Mutating a minibinder against a bacterial alpha/beta hydrolase

The target was an alpha/beta hydrolase from bacteria.

Target sequence: MKKEFFKINNIPAVLWGETSKKIIIAVHGNMSHKEDIPIEILAEIGNQKNYQILSFDLPEHGERKT

Starting binder sequence: NFLKSSKVKFVKVKLDGNELILFIVTRSEEAFRIAEEILEKLGIDPSFIKMIRKNVNKVYKNDDDDKSISFDDIEDFLD

Co-folded model of the target and the binder:
């Protein structure tokens, strides 16, 4: 599964899959982050249905944790 | 596993052959503003973003459990 890391306004983000007209924005919950297993599974399912998935780290989570 | 153990709120919007689904576990307005900023940088039409905002407000203001799905239902939801 294609996985591309980048930052938007210093917000760490991940694109899962190829460019598509169908996009899922997945916002993680508490005690989670942009690459957590539920998001990865959602991305796998979404890619098989021709969705591109985008996830990102909320403040104090993932790569933004202090 | 937060998606599996919690209700996940969603917003689905279709515009000009494009479809966007927003899965939100948190009720933070900050999280939605970050999502909007990312969508703008990805080149999503401002009119489309406005439609998403309107629908997000409906979901959170109504606190409607009908807009929640479990992780096991995601595949059928995406059909």
């Amino acid at each position: 599964m294609k996985k591309e890391f980048f930052k938007i306004n210093n917000i760490p983000a991940v694109l899962w899959g190829e460019t598509s007209k169908k996009i899922i924005i997945a916002v993680h919950g508490n005690m989670s982050h942009k690459e957590d297993i539920p998001i990865e599974i959602l991305a796998e399912i979404g890619n098989q249905k021709n969705y591109q998935i985008l996830s990102f780290d909320l403040p104090e989570h993932g790569e933004r944790k202090t | 596993n937060f998606l599996k153990s919690s209700k996940v709120k969603f917003v689905k919007v279709k515009l000009d052959g494009n479809e966007l689904i927003l899965f939100i576990v948190t009720r933070s307005e900050e999280a939605f503003r970050i999502a909007e900023e990312i969508l703008e940088k990805l080149g999503i039409d401002p009119s489309f973003i406005k439609m998403i905002r309107k629908n997000v407000n409906k979901v959170y203001k109504n606190d409607d459990d009908d807009k929640s799905i479990s992780f096991d239902d995601i595949e059928d939801f995406l059909d």

All structures and binding outcomes here are computed predictions, with no measurements behind them.

In the first trial, Glu19Thr left the binder with a looser predicted hold on the target than the parent sequence, at this point the starting binder. Glu19, in the binder's second strand, had made backbone hydrogen bonds with target Lys21 and Ile23, and had both touched and hydrogen-bonded to target Tyr51. The shorter threonine may have lost that reach, but the variant could not be placed reliably.

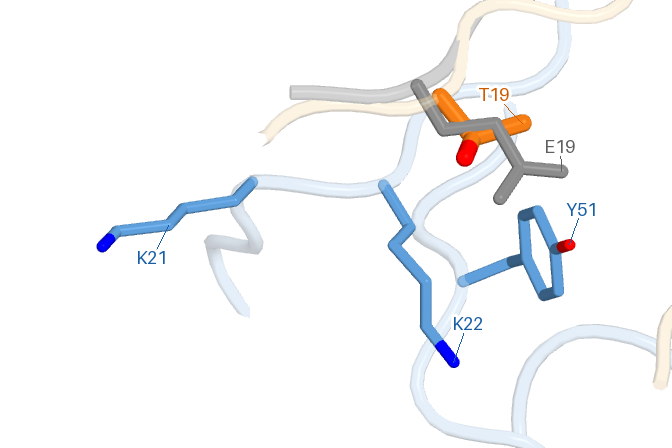
Glu19Thr beside target Lys21, Lys22 and Tyr51, with the old side chain gray, the new one orange and target residues blue. Dashes in these pictures mark polar contacts in a single prediction; the discussion ignores those that don't recur across predictions.

The Phe2Trp/Val25Leu/Leu39Phe variant showed much poorer predicted binding. Binder Phe2 had no lasting contact, loop residue Val25 lay against target His28 and Gly29, and Leu39, in the first helix, met target Ile25. All three side chains grew, so crowding was possible, though no dependable pose emerged to show it.

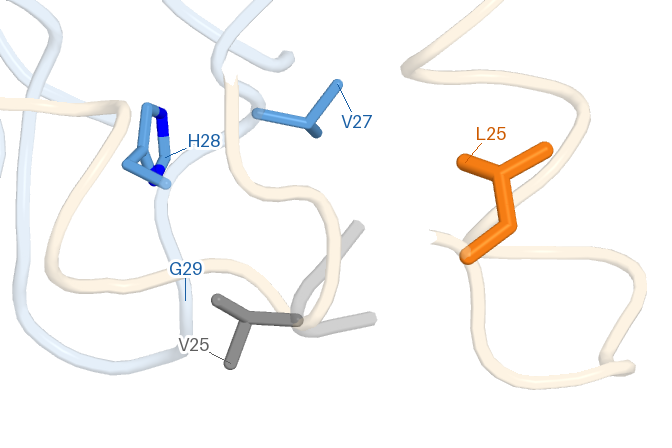
Val25Leu near target Val27, His28 and Gly29, with the variant overlaid on the earlier pose.

With Ile21Val in the binder, predicted affinity held. This second-strand residue kept its backbone hydrogen bonds to target Ile23 and Ile25 and its contact with Ile24, but no longer reached Tyr51. Valine, like isoleucine, is branched at the beta carbon and suits a strand, which may explain the tolerance. The parent sequence stayed unchanged.

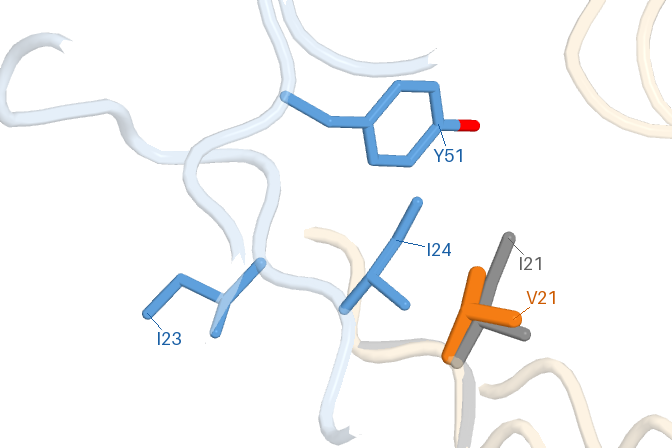
Ile21Val beside target Ile23, Ile24 and Tyr51.

Val25Ala/Glu30Asp/Ala31Lys was predicted to be strongly detrimental. Binder Val25 had covered target His28 and Gly29, while Glu30 and Ala31, in the first helix, met target Pro59 and Leu58. Shortening two side chains and putting a charge beside a leucine could each have hurt, but the variant's position on the target was uncertain.

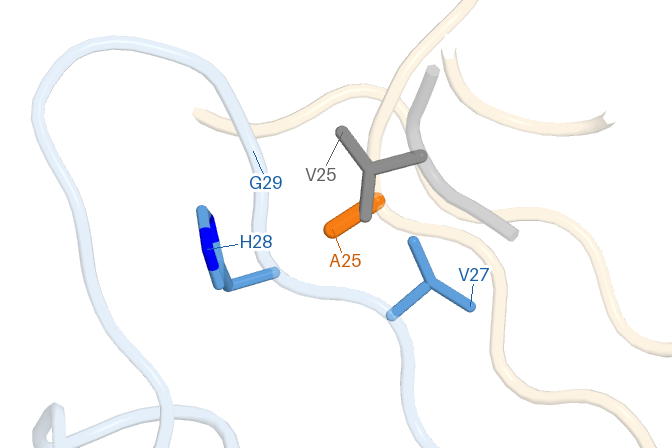
Val25Ala near target Val27, His28 and Gly29.

After Ile74Met, the modelled binder held on about as tightly as the parent sequence. In the third helix, the flexible methionine kept isoleucine's contact with target Leu42 and also reached Ile45. Meanwhile, binder Asp79 traded its salt bridge with target Lys49 for a backbone hydrogen bond to Tyr51. Gains and losses may have cancelled, and the mutation was not kept.

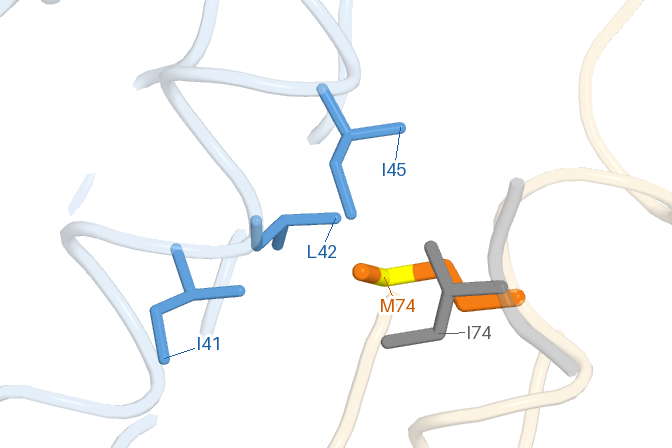
Ile74Met beside target Ile41, Leu42 and Ile45.

The Phe23Trp variant showed essentially unchanged predicted binding. The larger ring, on the binder's second strand, still met target Leu42 and exchanged Ile24 for Ala26, while the backbone bonds to Ile25 and Val27 survived. This hydrophobic site apparently accepted either aromatic residue, and phenylalanine stayed.

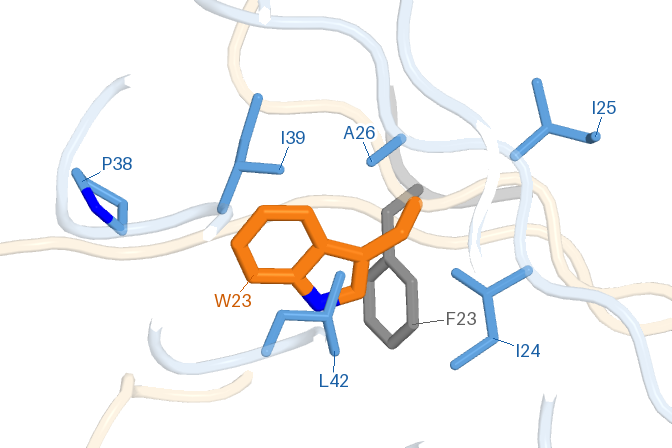
Phe23Trp among target Ile24, Ile25, Ala26, Pro38, Ile39 and Leu42.

When Gly17Trp/Ile21Met went into the binder, predicted affinity fell sharply. Gly17, in a loop, had only grazed target Lys21, whereas Ile21 lay against target Ile24 and Tyr51. Losing glycine's flexibility or isoleucine's strand preference might have disturbed the pairing between the chains, but there was no trustworthy pose to check.

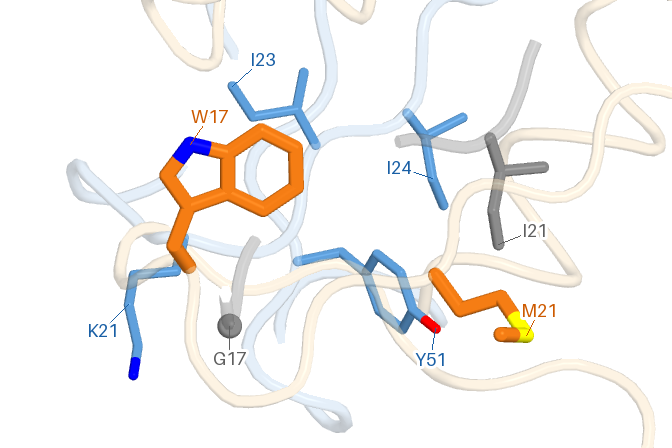
Ile21Met and Gly17Trp near target Lys21, Ile23, Ile24 and Tyr51, with the variant overlaid on the earlier pose.

Ile34Tyr was likely detrimental to binding, according to the prediction. From the binder's first helix, Ile34 had rested against target Phe56 and Pro59. The variant had no well-defined placement, so it is only an inference that a long ring with a polar tip fitted this nonpolar patch poorly.

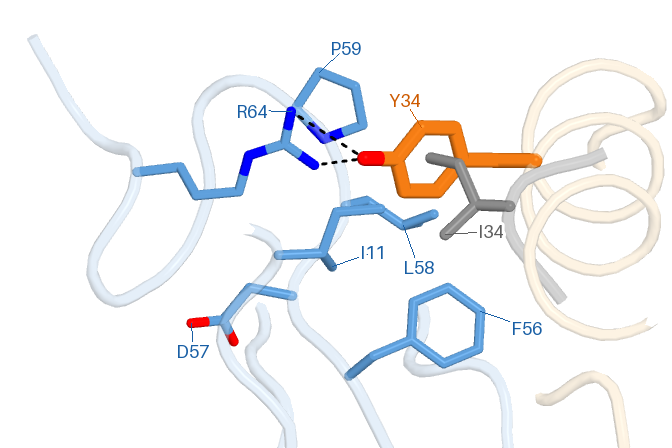
Ile34Tyr near target Ile11, Phe56, Asp57, Leu58, Pro59 and Arg64.

After Leu22Met/Ala31Phe/Phe71Met, the binder was predicted to hold on more loosely than the parent sequence. Met22 added target Val27 to the existing Ile25 contact. Phe31 spread from target Leu58 to Gly29, Asn30 and His61, and Met71 kept target Ile41 but exchanged Pro38 for Ile45. The binder also shifted, separating its Val25 from target Gly29 and its Ile34 from target Phe56. New contacts may be worth little when they displace established ones.

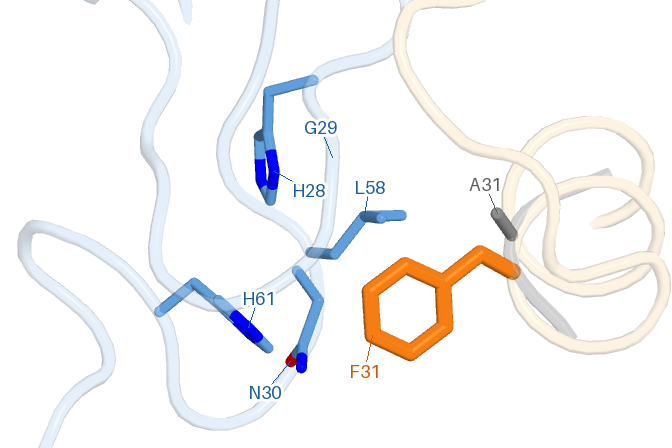
Ala31Phe near target His28, Gly29, Asn30, Leu58 and His61, with the old binder overlaid on the new pose.

The Phe2Trp/Ile21Val/Phe23Leu variant showed about the same predicted binding and was not adopted. The smaller Val21 and Leu23 only skimmed the target strand around Ile25, while binder Trp2 reached target Pro38 and binder Phe71 picked up target Ile45. These hydrophobic contacts may have offset the looser strand pairing.

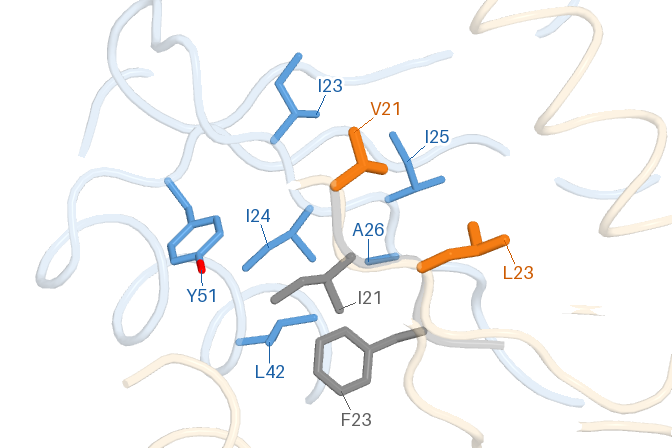
Phe23Leu and Ile21Val near target Ile23, Ile24, Ile25, Ala26, Leu42 and Tyr51.

With Phe2Glu/Ile21Arg, predicted affinity fell. Binder position 2 remained without a stable contact. Arg21 preserved the backbone pairing and hydrogen-bonded to target Tyr51, but lost target Ile24, as did binder Phe23, and the third helix rearranged its contacts. A charged side chain may have been a poor cover for Ile24, although Glu2 could also have contributed.

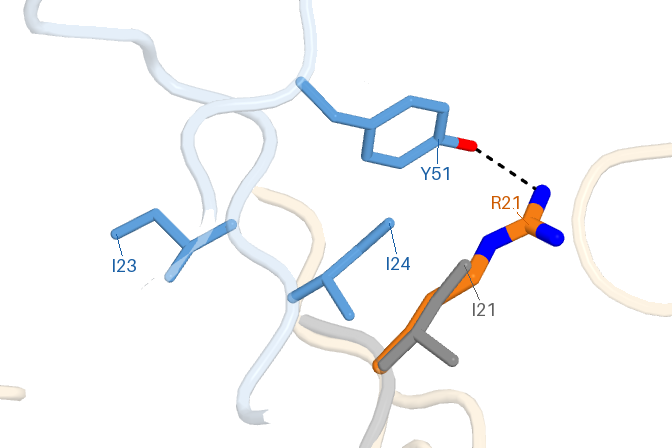
Ile21Arg beside target Ile23, Ile24 and Tyr51.

Ile21Val/Ile34Leu/Glu37Arg was predicted to be highly detrimental, and gave no credible pose. Val21 alone had been tolerated, which pointed toward the first-helix mutations or the combination. Leucine changed the shape presented to target Phe56 and Pro59, and arginine reversed the charge of a residue that had hydrogen-bonded to target Asn9.

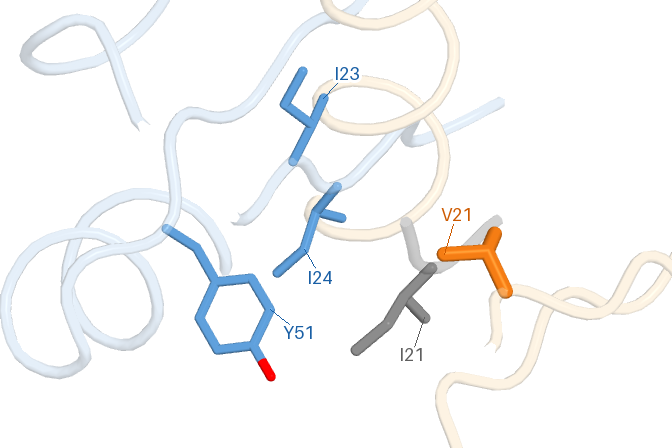
Ile21Val near target Ile23, Ile24 and Tyr51, with the variant overlaid on the earlier pose.

After Glu19Thr/Val25Gln/Ile38Tyr, the binder was predicted to hold on far more tightly, and this variant became the parent sequence. Thr19 kept its backbone bonds and lay against target Lys22 and Tyr51. Gln25 still covered target His28 and Gly29 and added a backbone hydrogen bond with Val27, while neighboring binder Thr26 bonded to the backbone of target His28 and Asn30. In the first helix, Ile38 had met target Ile8 and Phe56, whereas Tyr38 spanned Phe6, Ile8, Leu15 and Leu54.

Longer strand pairing and broader hydrophobic coverage plausibly outweighed some lost first-helix contacts. No single mutation could be credited, and since Glu19Thr alone had been unfavorable, it either depended on its partners or was carried by them.

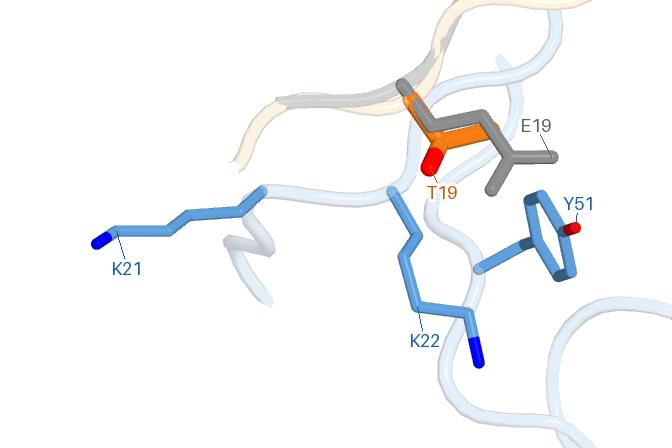
Glu19Thr beside target Lys21, Lys22 and Tyr51.

The Ile21Val variant of this new parent sequence showed better predicted binding and was carried forward. Here Ile21 had touched target Tyr51 but not Ile24. Valine met both and kept the backbone bonds, and binder Phe23 gained target Ala26. The smaller side chain may have let the strands settle together in this setting. A mutation that is neutral in one background can help in another.

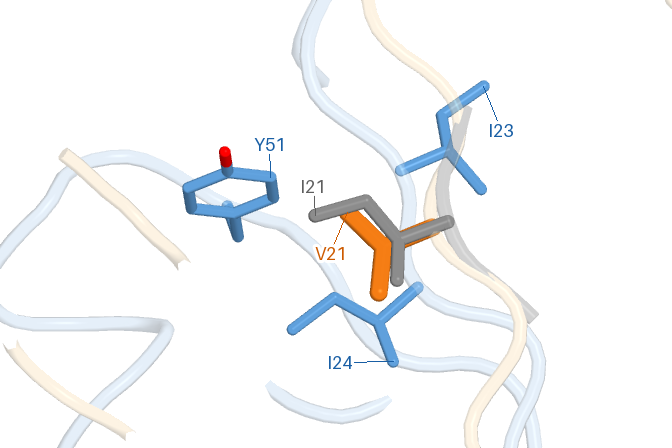
Ile21Val beside target Ile23, Ile24 and Tyr51.

When Glu75Leu was introduced, predicted affinity held, and the parent sequence was retained. In the binder's third helix, Glu75 had touched target Ile45 and Lys49, while leucine met only Ile45. A better nonpolar match may have balanced the loss of an acid near the lysine.

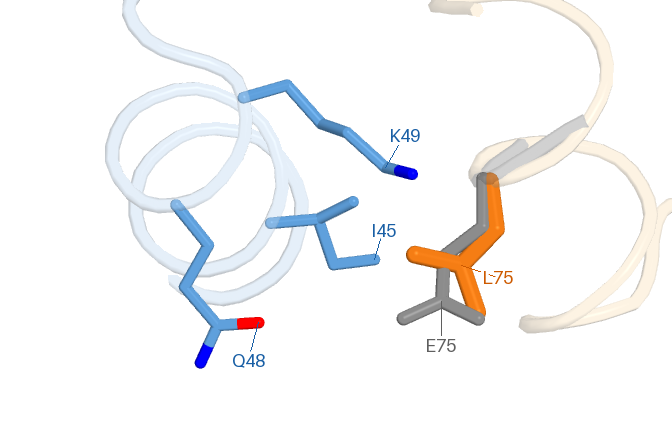
Glu75Leu beside target Ile45, Gln48 and Lys49.

Phe2Met was likely neutral for predicted binding and was not kept. In this background, binder Phe2 touched target Pro38, whereas methionine found no consistent partner. That contact from the N-terminal loop seemed to contribute little.

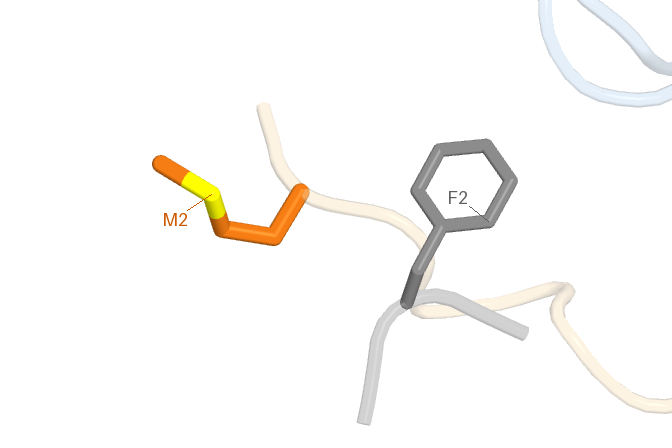
Phe2Met, with the old binder overlaid on the new pose and no target residue close enough to draw.

After Gly17Leu/Phe23Met/Phe71Asp, the modelled binder held on far more loosely and sat in a different pose. Leu17 made no lasting contact. Met23 lay by target Tyr51, having lost phenylalanine's contacts with Ala26 and Leu42 and the backbone bonds to Ile25 and Val27. Asp71 left target Ile41 and Ile45. A charge facing those isoleucines was a plausible cause, though the other mutations could have shared the blame.

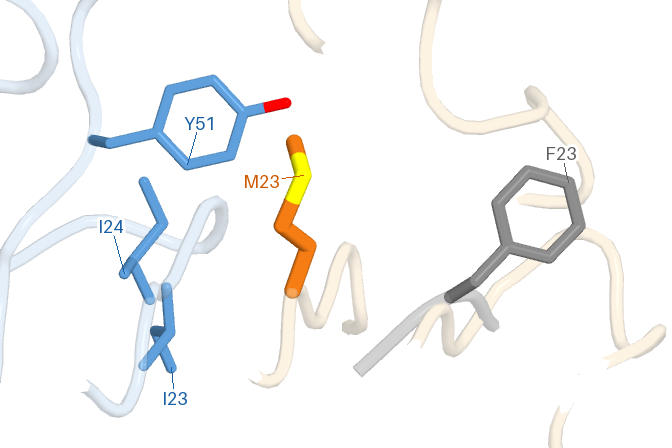
Phe23Met near target Ile23, Ile24 and Tyr51, with the old binder overlaid on the new pose.

The Asn18Val/Leu39Thr variant showed better predicted binding and became the parent sequence. Position 18, in the second strand, only brushed target Lys21 before and after, and position 39 had no persistent contact either way. Elsewhere, binder Ile34 gained target Leu54 and binder Tyr38 gained target Ile23, while hydrogen bonds to target Asn9 and Asn30 were lost. The contacts did not clearly explain the gain, though valine may have steadied the strand.

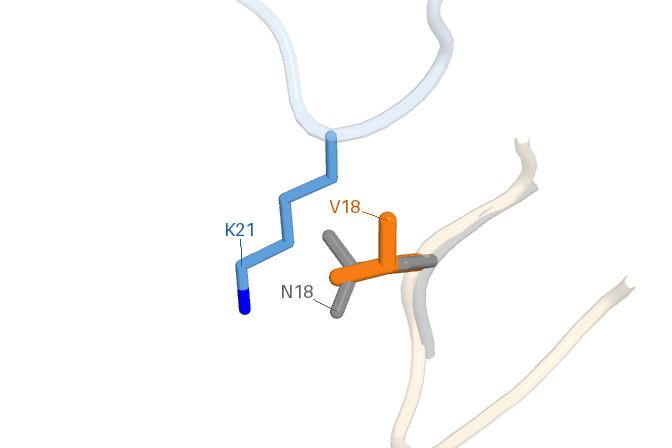
Asn18Val beside target Lys21.

With Lys12Leu/Leu22Phe/Gln25His, predicted affinity fell steeply. Leu12, in the binder's first strand, lost a faint contact with target Tyr51. Phe22 still met target Ile25, and His25 kept glutamine's contacts with target Val27, His28 and Gly29. Binder Tyr38 lost target Ile23, but such small differences did not account for so large a drop.

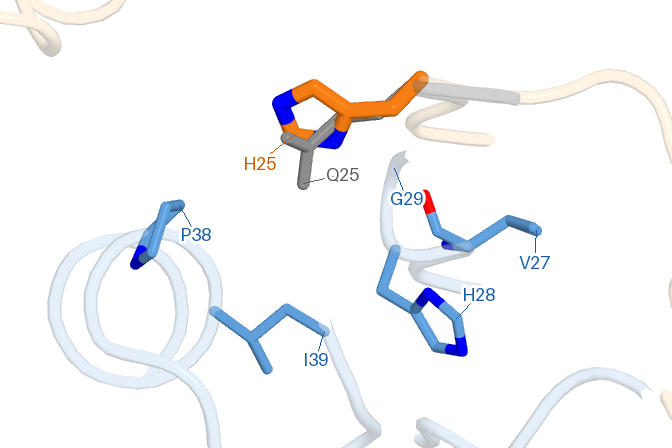
Gln25His near target Val27, His28, Gly29, Pro38 and Ile39.

The best design carried Asn18Val/Glu19Thr/Ile21Val/Val25Gln/Ile38Tyr/Leu39Thr. It was predicted to bind far better than the starting binder, with a confidently modelled interface.

Final binder sequence: NFLKSSKVKFVKVKLDGVTLVLFIQTRSEEAFRIAEEYTEKLGIDPSFIKMIRKNVNKVYKNDDDDKSISFDDIEDFLD

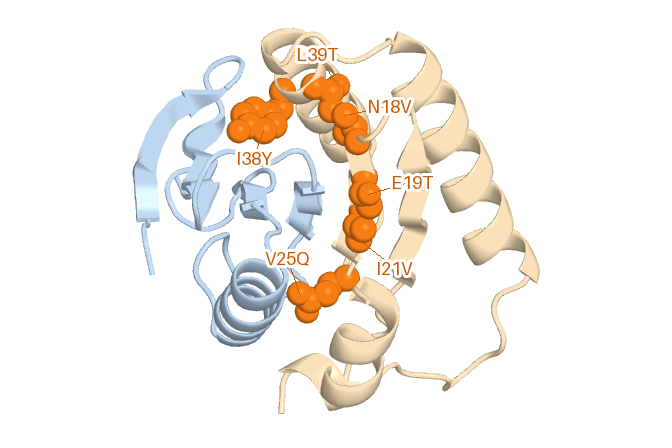
The final complex, with the target pale blue, the binder pale orange and the side chains that differ from the start as orange spheres.

The predictions favored a binder whose residues 19 to 25 paired, backbone to backbone, with the target from Lys21 to Val27. Along that stretch they favored a small branched hydrophobe at 21 for target Ile24 and Tyr51, leucines at 20 and 22 for Ile25, and an aromatic at 23 for Ala26 and Leu42. Thr19, Gln25 and Tyr38 were favored as a set, with Gln25 and Thr26 meeting the target's His28 loop.

On the binder's first helix, the preferred arrangement had a small residue at 31 and isoleucine at 34 against target Phe56, with Tyr38 over target Leu15, Ile23 and Leu54. On the third helix, it had hydrophobes at 71, 74 and 78 covering target Ile41, Ile45 and Ile24. At the edges, binder Glu30 and Asp79 paired with target Arg64 and Lys49, while positions 2 and 75 tolerated change.

The predictions argued against tyrosine at 34. With less certainty, because these mutations came in groups, they also disfavored bulky replacements for Gly17, large residues at 31, and charges at 21 or 71, where the binder faced hydrophobic parts of the target.